# Side-chain changes in a minibinder for L-fuculose phosphate aldolase

The target is L-fuculose phosphate aldolase from the Terrabacteria group. Its binding site combines a helix, where hydrophobic residues sit among long charged side chains, with neighboring, largely polar loops.

Target sequence: MEYQETRKKVLEIAVKCLEKGLIHGTAGNVSMRVPGEDVIIITPTRIFYDQLTPEQLPAISLHAELLDGEFKPSSEAPMHTAIYRARKNLNGIVHTHSMFATVFSILEKEIPPMMPPSTPYAPVPVAPFELPGSEELGQAAVKALGEDKMVCTLQNHGLLAACPTLDRAFSAAEYIEECAQLAYWTMQAGKMNPITDEAVKILRERMLKGIAV

Starting minibinder, 69 residues: NSNVDFSDLSDKQLNILMQARDLFIAAAEEGGDAATDASFEFTARRLAERGLPDLIDKLRELHNDFKAQ

Structure prediction before any mutation:
């Protein structure tokens, strides 16, 4: 069992979120399911990610109970574990407070598919407001994601991406923030023309066939 | 190149298959055909439990197509 490999991966992605401006200070959080285990590695609370070592990332149960490590898990751990319990095919979560996704959460508007890389995730639903750190926030996210979604926004809060791999969750968070920015500016500049439902379907079929990005 | 026909599927069904494909890719990188077979069995069991047996046939086609690549 390699908690070290999973710890290194979570730290790598957390640092990338910081470097890409998706996370500021200590505000976001990143987690990954340990392969073959009911164990989650998650970022700790109140520590800048560029100052962490892999050993400082706590391991928690699917009910957010500390299993290994001396550092306190992110206060958002209940939201992460609720999703992992509900969606067993999803193994990585990135949660950000990135600007444009948050704008859409405040507007209570789905982020529409504005460019081809967003089509696996958009339209992105909005989970209703619940208190940060609560189980209720996790259940709201679970409901918004339903059976097939990988990304939602959290009303007045931020973005959540939950994907089959942590690399995909990071990519989804990055693309959907860009997509939200495009949606916002086109909405201000004139008529917003998202990619049509028919074209989204074709692009998803191409991705299944291994033809398109 | 894939010969699987996805044209009769909804957007929700396509999303579910795309997630399964991501799991097949990850499994293949880790353990080859045996790992992708295990990923298929896990996903198929979950679909059956959720009352989505019609999607299992498409999942099997996708799994076979993925292994043929």
């Amino acid at each position: 069992m390699e908690y070290q490999e999973t710890r290194k991966k979570v730290l790598e992605i957390a640092v990338k979120c910081l470097e890409k401006g998706l996370i500021h200070g200590t505000a976001g959080n990143v987690s990954m399911r340990v392969p073959g285990e009911d164990v989650i590695i998650i970022t700790p609370t109140r520590i800048f990610y560029d100052q962490l070592t892999p050993e400082q990332l706590p391991a928690i149960s699917l009910h957010a109970e500390l299993l290994d490590g001396e550092f306190k898990p992110s206060s958002e751990a209940p939201m992460h574990t609720a999703i992992y319990r509900a969606r067993k095919n999803l193994n990585g979560i990135v949660h950000t407070h990135s600007m444009f996704a948050t704008v859409f959460s405040i507007l209570e508007k789905e982020i529409p598919p504005m460019m081809p890389p967003s089509t696996p995730y958009a339209p992105v639903p909005v989970a209703p407001f619940e208190l940060p750190g609560s189980e209720e926030l996790g259940q709201a996210a679970v409901k918004a994601l339903g059976e097939d979604k990988m990304v939602c926004t959290l009303q007045n809060h931020g973005l959540l991406a939950a994907c089959p791999t942590l690399d995909r969750a990071f990519s989804a968070a990055e693309y959907i923030e860009e997509c939200a920015q495009l949606a916002y500016w086109t909405m201000q500049a004139g008529k917003m023309n998202p990619i049509t439902d028919e074209a989204v379907k074709i692009l998803r079929e191409r991705m299944l066939k291994g033809i398109a990005v | 190149n894939s010969n699987v026909d996805f044209s009769d599927l909804s957007d929700k069904q396509l999303n579910i298959l795309m997630q399964a494909r991501d799991l097949f890719i990850a499994a293949a990188e880790e353990g080859g055909d045996a790992a992708t077979d295990a990923s298929f069995e896990f996903t198929a069991r979950r679909l059956a439990e959720r009352g989505l047996p019609d999607l299992i046939d498409k999942l099997r086609e996708l799994h076979n197509d993925f292994k043929a690549q």

All structures and binding effects described here are computed, not measured. Each variant is made from the running best and compared with it, and its changes carry forward only where stated.

## D11E/Q19I

What happens when binder helix 1 takes D11E/Q19I? The result is a large predicted loss, with no reliable pose. Binder D11 only grazes target K201 and R204, whereas Q19 hydrogen-bonds to target R87, N89 and the D148 backbone and rests against M150 and P164. Isoleucine cannot make those bonds, a likely cause, although the two changes are not separated.

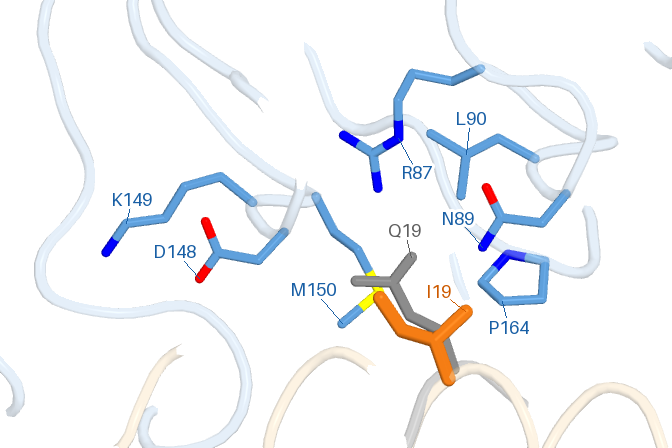
Q19I laid onto the earlier pose, with the old side chain gray, the new one orange and target residues, including R87, N89 and D148, blue. In every panel, a dashed line is a polar contact in that particular model; the description keeps to bonds found in a majority of the models.

## R21Y

How does R21Y in helix 1 fare? Predicted binding is essentially unchanged. Tyrosine keeps arginine's packing against target L208 but drops the hydrogen bond to its backbone, suggesting that this bond is dispensable here.

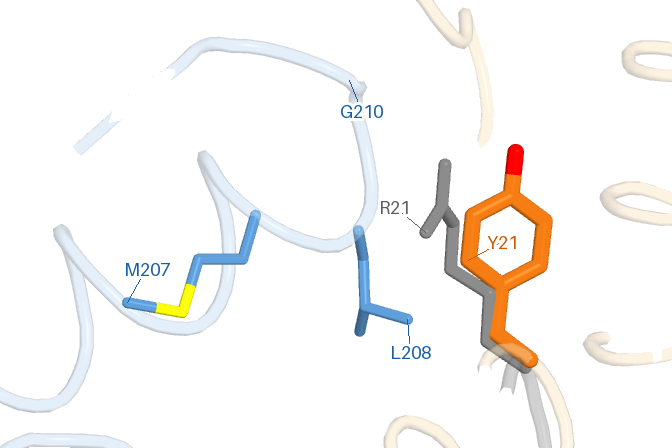
R21Y beside target M207, L208 and G210.

## L17Y

What does L17Y do in helix 1? It underperforms in silico. Either side chain touches target L208, but among other shifts, binder R50 loses its salt bridge to target E147 and binder L23 leaves target P164. The larger ring may nudge the binder out of position.

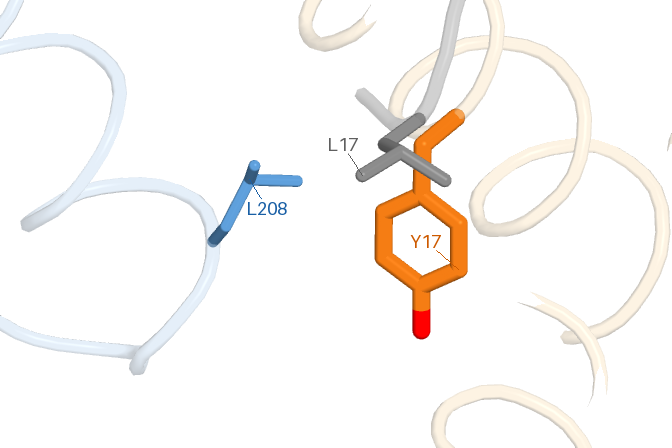
L17Y beside target L208.

## R50H

What follows from R50H in helix 2? Predicted binding is sharply reduced, and the binder's placement becomes uncertain. Arginine lies against target E147 and forms a salt bridge with it. Histidine, shorter and mostly neutral, probably supplies neither the reach nor the charge.

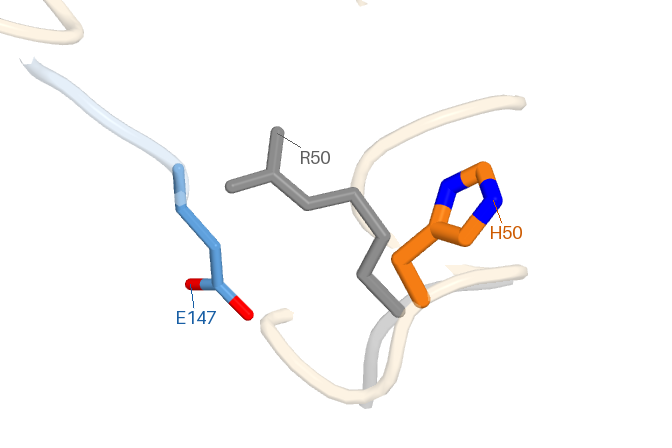
R50H laid onto the earlier pose, near target E147.

## F6Y

Does F6Y, in the binder's N-terminal loop, make a difference? It brings a large predicted gain and joins the running best. Both rings lie against target E205, L208 and K209, so the local contacts do not explain the gain. Elsewhere, binder K12 gains a salt bridge to target E147 and binder Q69 a hydrogen bond to the target's K209 backbone, which may contribute.

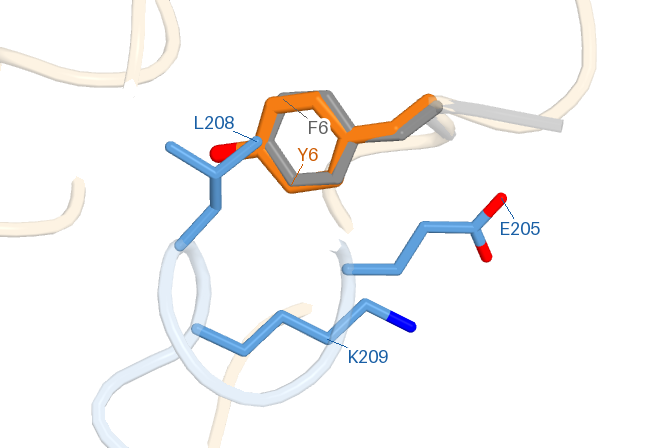
F6Y with target E205, L208 and K209.

## L14F

How does L14F in helix 1 compare? It performs about equally in silico. Leucine only brushes the target helix, while phenylalanine settles against R204 and L208. However, the backbones of binder S7 and L9 lose their hydrogen bonds to target K201, perhaps cancelling the extra packing.

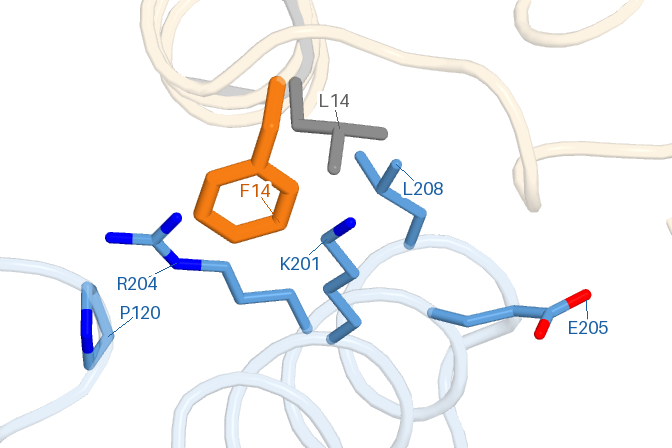
L14F among target K201, R204, E205 and L208.

## Q19L

What is the effect of Q19L in helix 1? It is predicted to destabilize the complex greatly, leaving no dependable pose. Leucine is close to glutamine in size but cannot reproduce its hydrogen bonds to target R87, N89 and D148. This single change points to the importance of the amide.

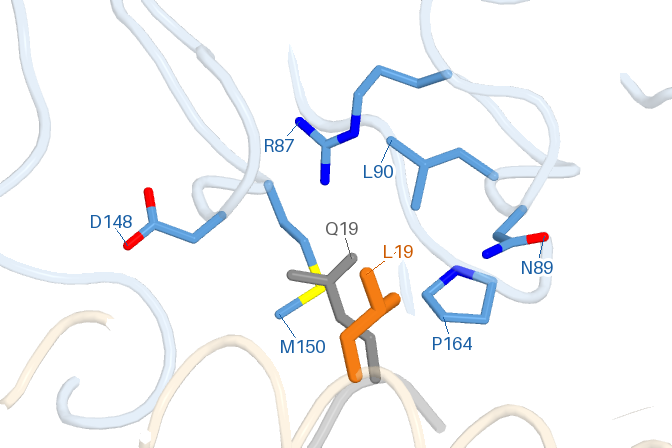
Q19L with target R87, N89, D148, M150 and P164.

## Y6W/D22Y

What comes of Y6W/D22Y, in the N-terminal loop and helix 1? The variant underperforms badly in silico and cannot be placed with confidence. Binder D22 packs against target P164 and pairs with R168, a salt bridge tyrosine cannot form. Tryptophan may also fit poorly against target E205, L208 and K209, so either change could be responsible.

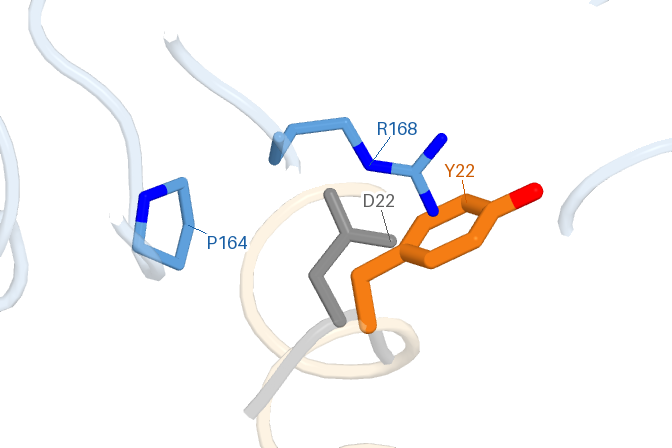
D22Y laid onto the earlier pose, near target P164 and R168.

## S7D/Q19D

How do the two aspartates of S7D/Q19D fare? They give a large predicted loss and no trustworthy pose. Binder S7, in the loop, bonds to target K201 through its backbone, which aspartate could in principle still do. At binder position 19, aspartate is shorter than glutamine and cannot donate a hydrogen bond to the target's D148 backbone. Polarity alone may be insufficient there, though S7D could share the blame.

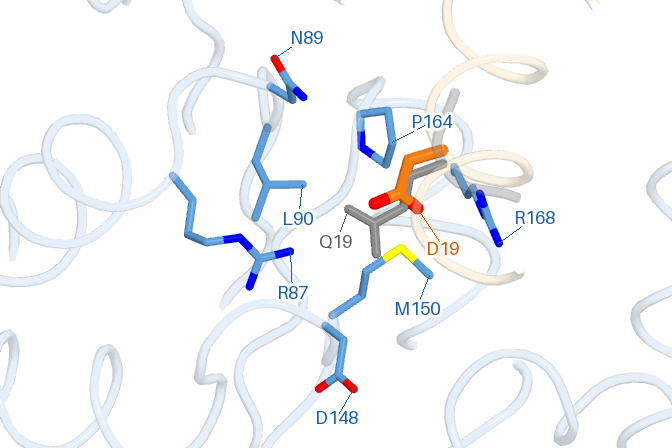
Q19D with target R87, N89, D148 and R168.

## L9A/L17I

What if L9A/L17I replaces leucines in the loop and helix 1? Predicted binding is greatly reduced. Binder A9 keeps the backbone bond to target K201, and I17 still meets target L208. Yet binder L62 loses its contact with L208, and binder Q69 its bond to target K209. Either change might alter the binder's internal packing and shift its C-terminal end.

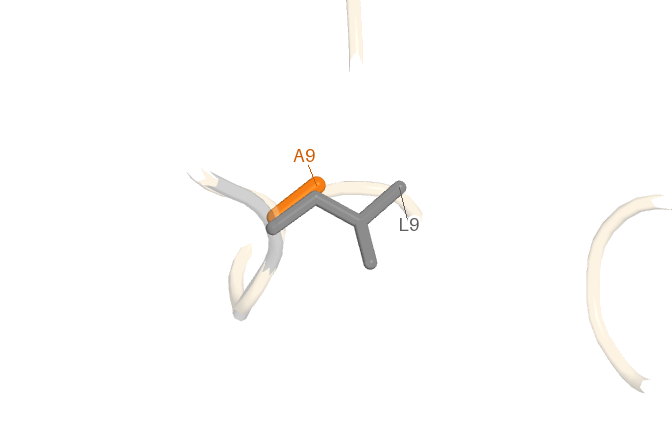
L9A, with no target residue close enough to be drawn.

## L62I

Does swapping isomers with L62I in helix 3 matter? It produces a large predicted loss. Leucine reaches target L208, while isoleucine holds no consistent target contact, and the bond from binder Q69 to target K209 again disappears. Branching nearer the backbone seems to suit this position poorly.

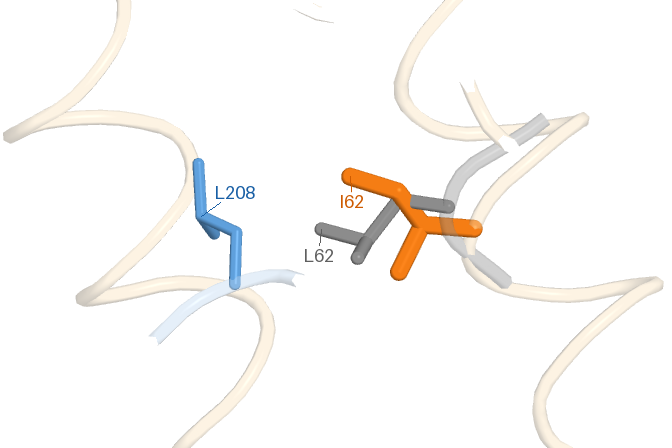
L62I near target L208.

## I16K

What results from I16K in helix 1? The variant strongly underperforms in silico, and its pose is uncertain. Isoleucine only skims target E147 and D148, acids that might seem to welcome lysine, so these contacts do not explain the loss. Repulsion from nearby target R87 is one possibility.

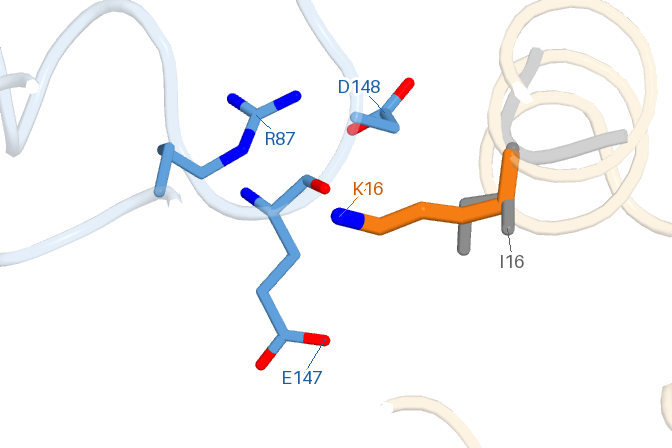
I16K laid onto the earlier pose, near target R87, E147 and D148.

## L23H/D65I

How does L23H/D65I, in helices 1 and 3, affect the complex? It is predicted to destabilize it severely. Binder position 23 trades target P164 for N89, and position 65 loses its faint contact with target L208 and K209. Binder R21 and Q69 also lose hydrogen bonds to the target backbone. Neither change can be singled out.

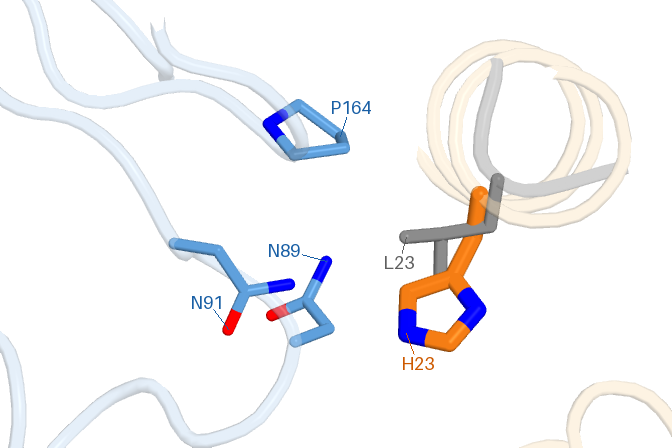
L23H with target N89, N91 and P164.

## M18I

Where does M18I in helix 1 leave the design? It outperforms the running best in silico and is carried forward. Methionine touches target P120, R204 and L208, while isoleucine exchanges P120 for M207. Binder L14 gains packing against target R204 and E205, and binder N15 trades a hydrogen bond to target D148 for one to the P120 backbone. The compact side chain may let the helices sit more snugly together.

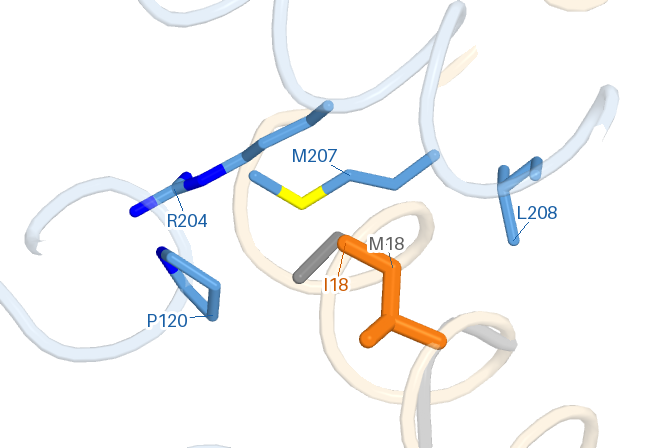
M18I with target P120, R204, M207 and L208.

## F42Y

What does F42Y do in helix 2? Predicted binding is about unchanged. Phenylalanine rests against target K88 and N89, while tyrosine only grazes K88, suggesting that close packing here contributes little.

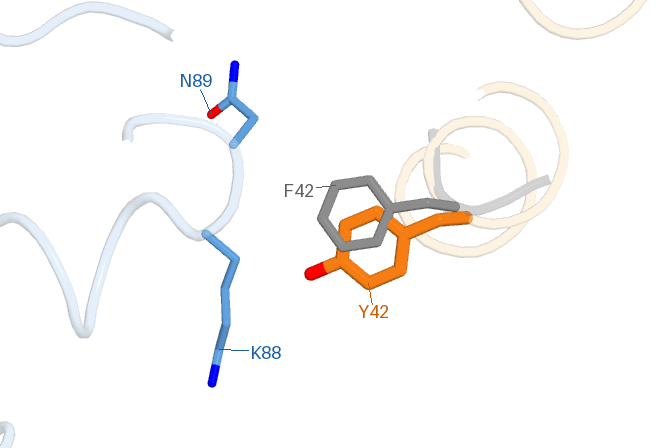
F42Y beside target K88 and N89.

## D11L/L52F

What happens with D11L/L52F, in helix 1 and the loop after helix 2? Predicted binding is improved, and both changes are kept. Binder position 11 gives up a salt bridge with target R204, but leucine packs against D197, V200 and K201 while its backbone hydrogen-bonds to R204. Binder F52 reaches target E147, where L52 has no lasting contact. Added packing plausibly outweighs the lost charge pair, but neither change is tested alone.

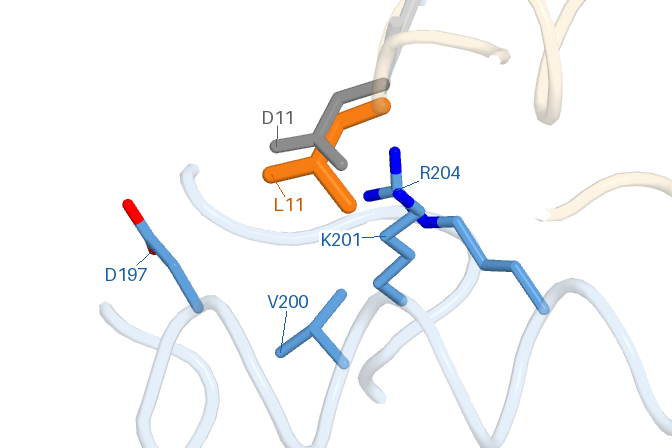
D11L with target D197, V200, K201 and R204.

## F6Y/D11L/M18I/L52F

The overall best design carries F6Y/D11L/M18I/L52F. It far outperforms the start in silico, and its interface is predicted with confidence.

Final sequence: NSNVDYSDLSLKQLNILIQARDLFIAAAEEGGDAATDASFEFTARRLAERGFPDLIDKLRELHNDFKAQ

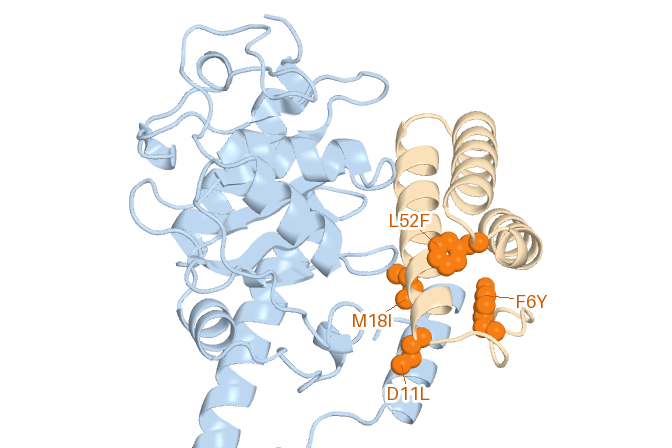
The final complex, with the target pale blue, the binder pale orange and side chains that differ from the start as orange spheres.

## What the target wants from a binder

Along the target helix, the predictions favor closely fitted hydrophobic packing around L208, supplied by binder Y6, L17, I18 and L62. Shape matters, since isoleucine is favored at 18 but disfavored at 62. Binder L11 and F52 are favored as a pair, extending the packing toward target V200 and E147.

Elsewhere, the predictions favor specific polar partners: glutamine at binder position 19 for target R87, N89 and D148, and arginine at 50 for target E147. Aspartate at 22, facing target R168, is probably worth keeping, though it is never changed alone.

Aromatic replacements at binder positions 14, 21 and 42 are tolerated without predicted benefit. The predictions argue against removing the amide at 19, and against lysine at 16, tyrosine at 17 or histidine at 50.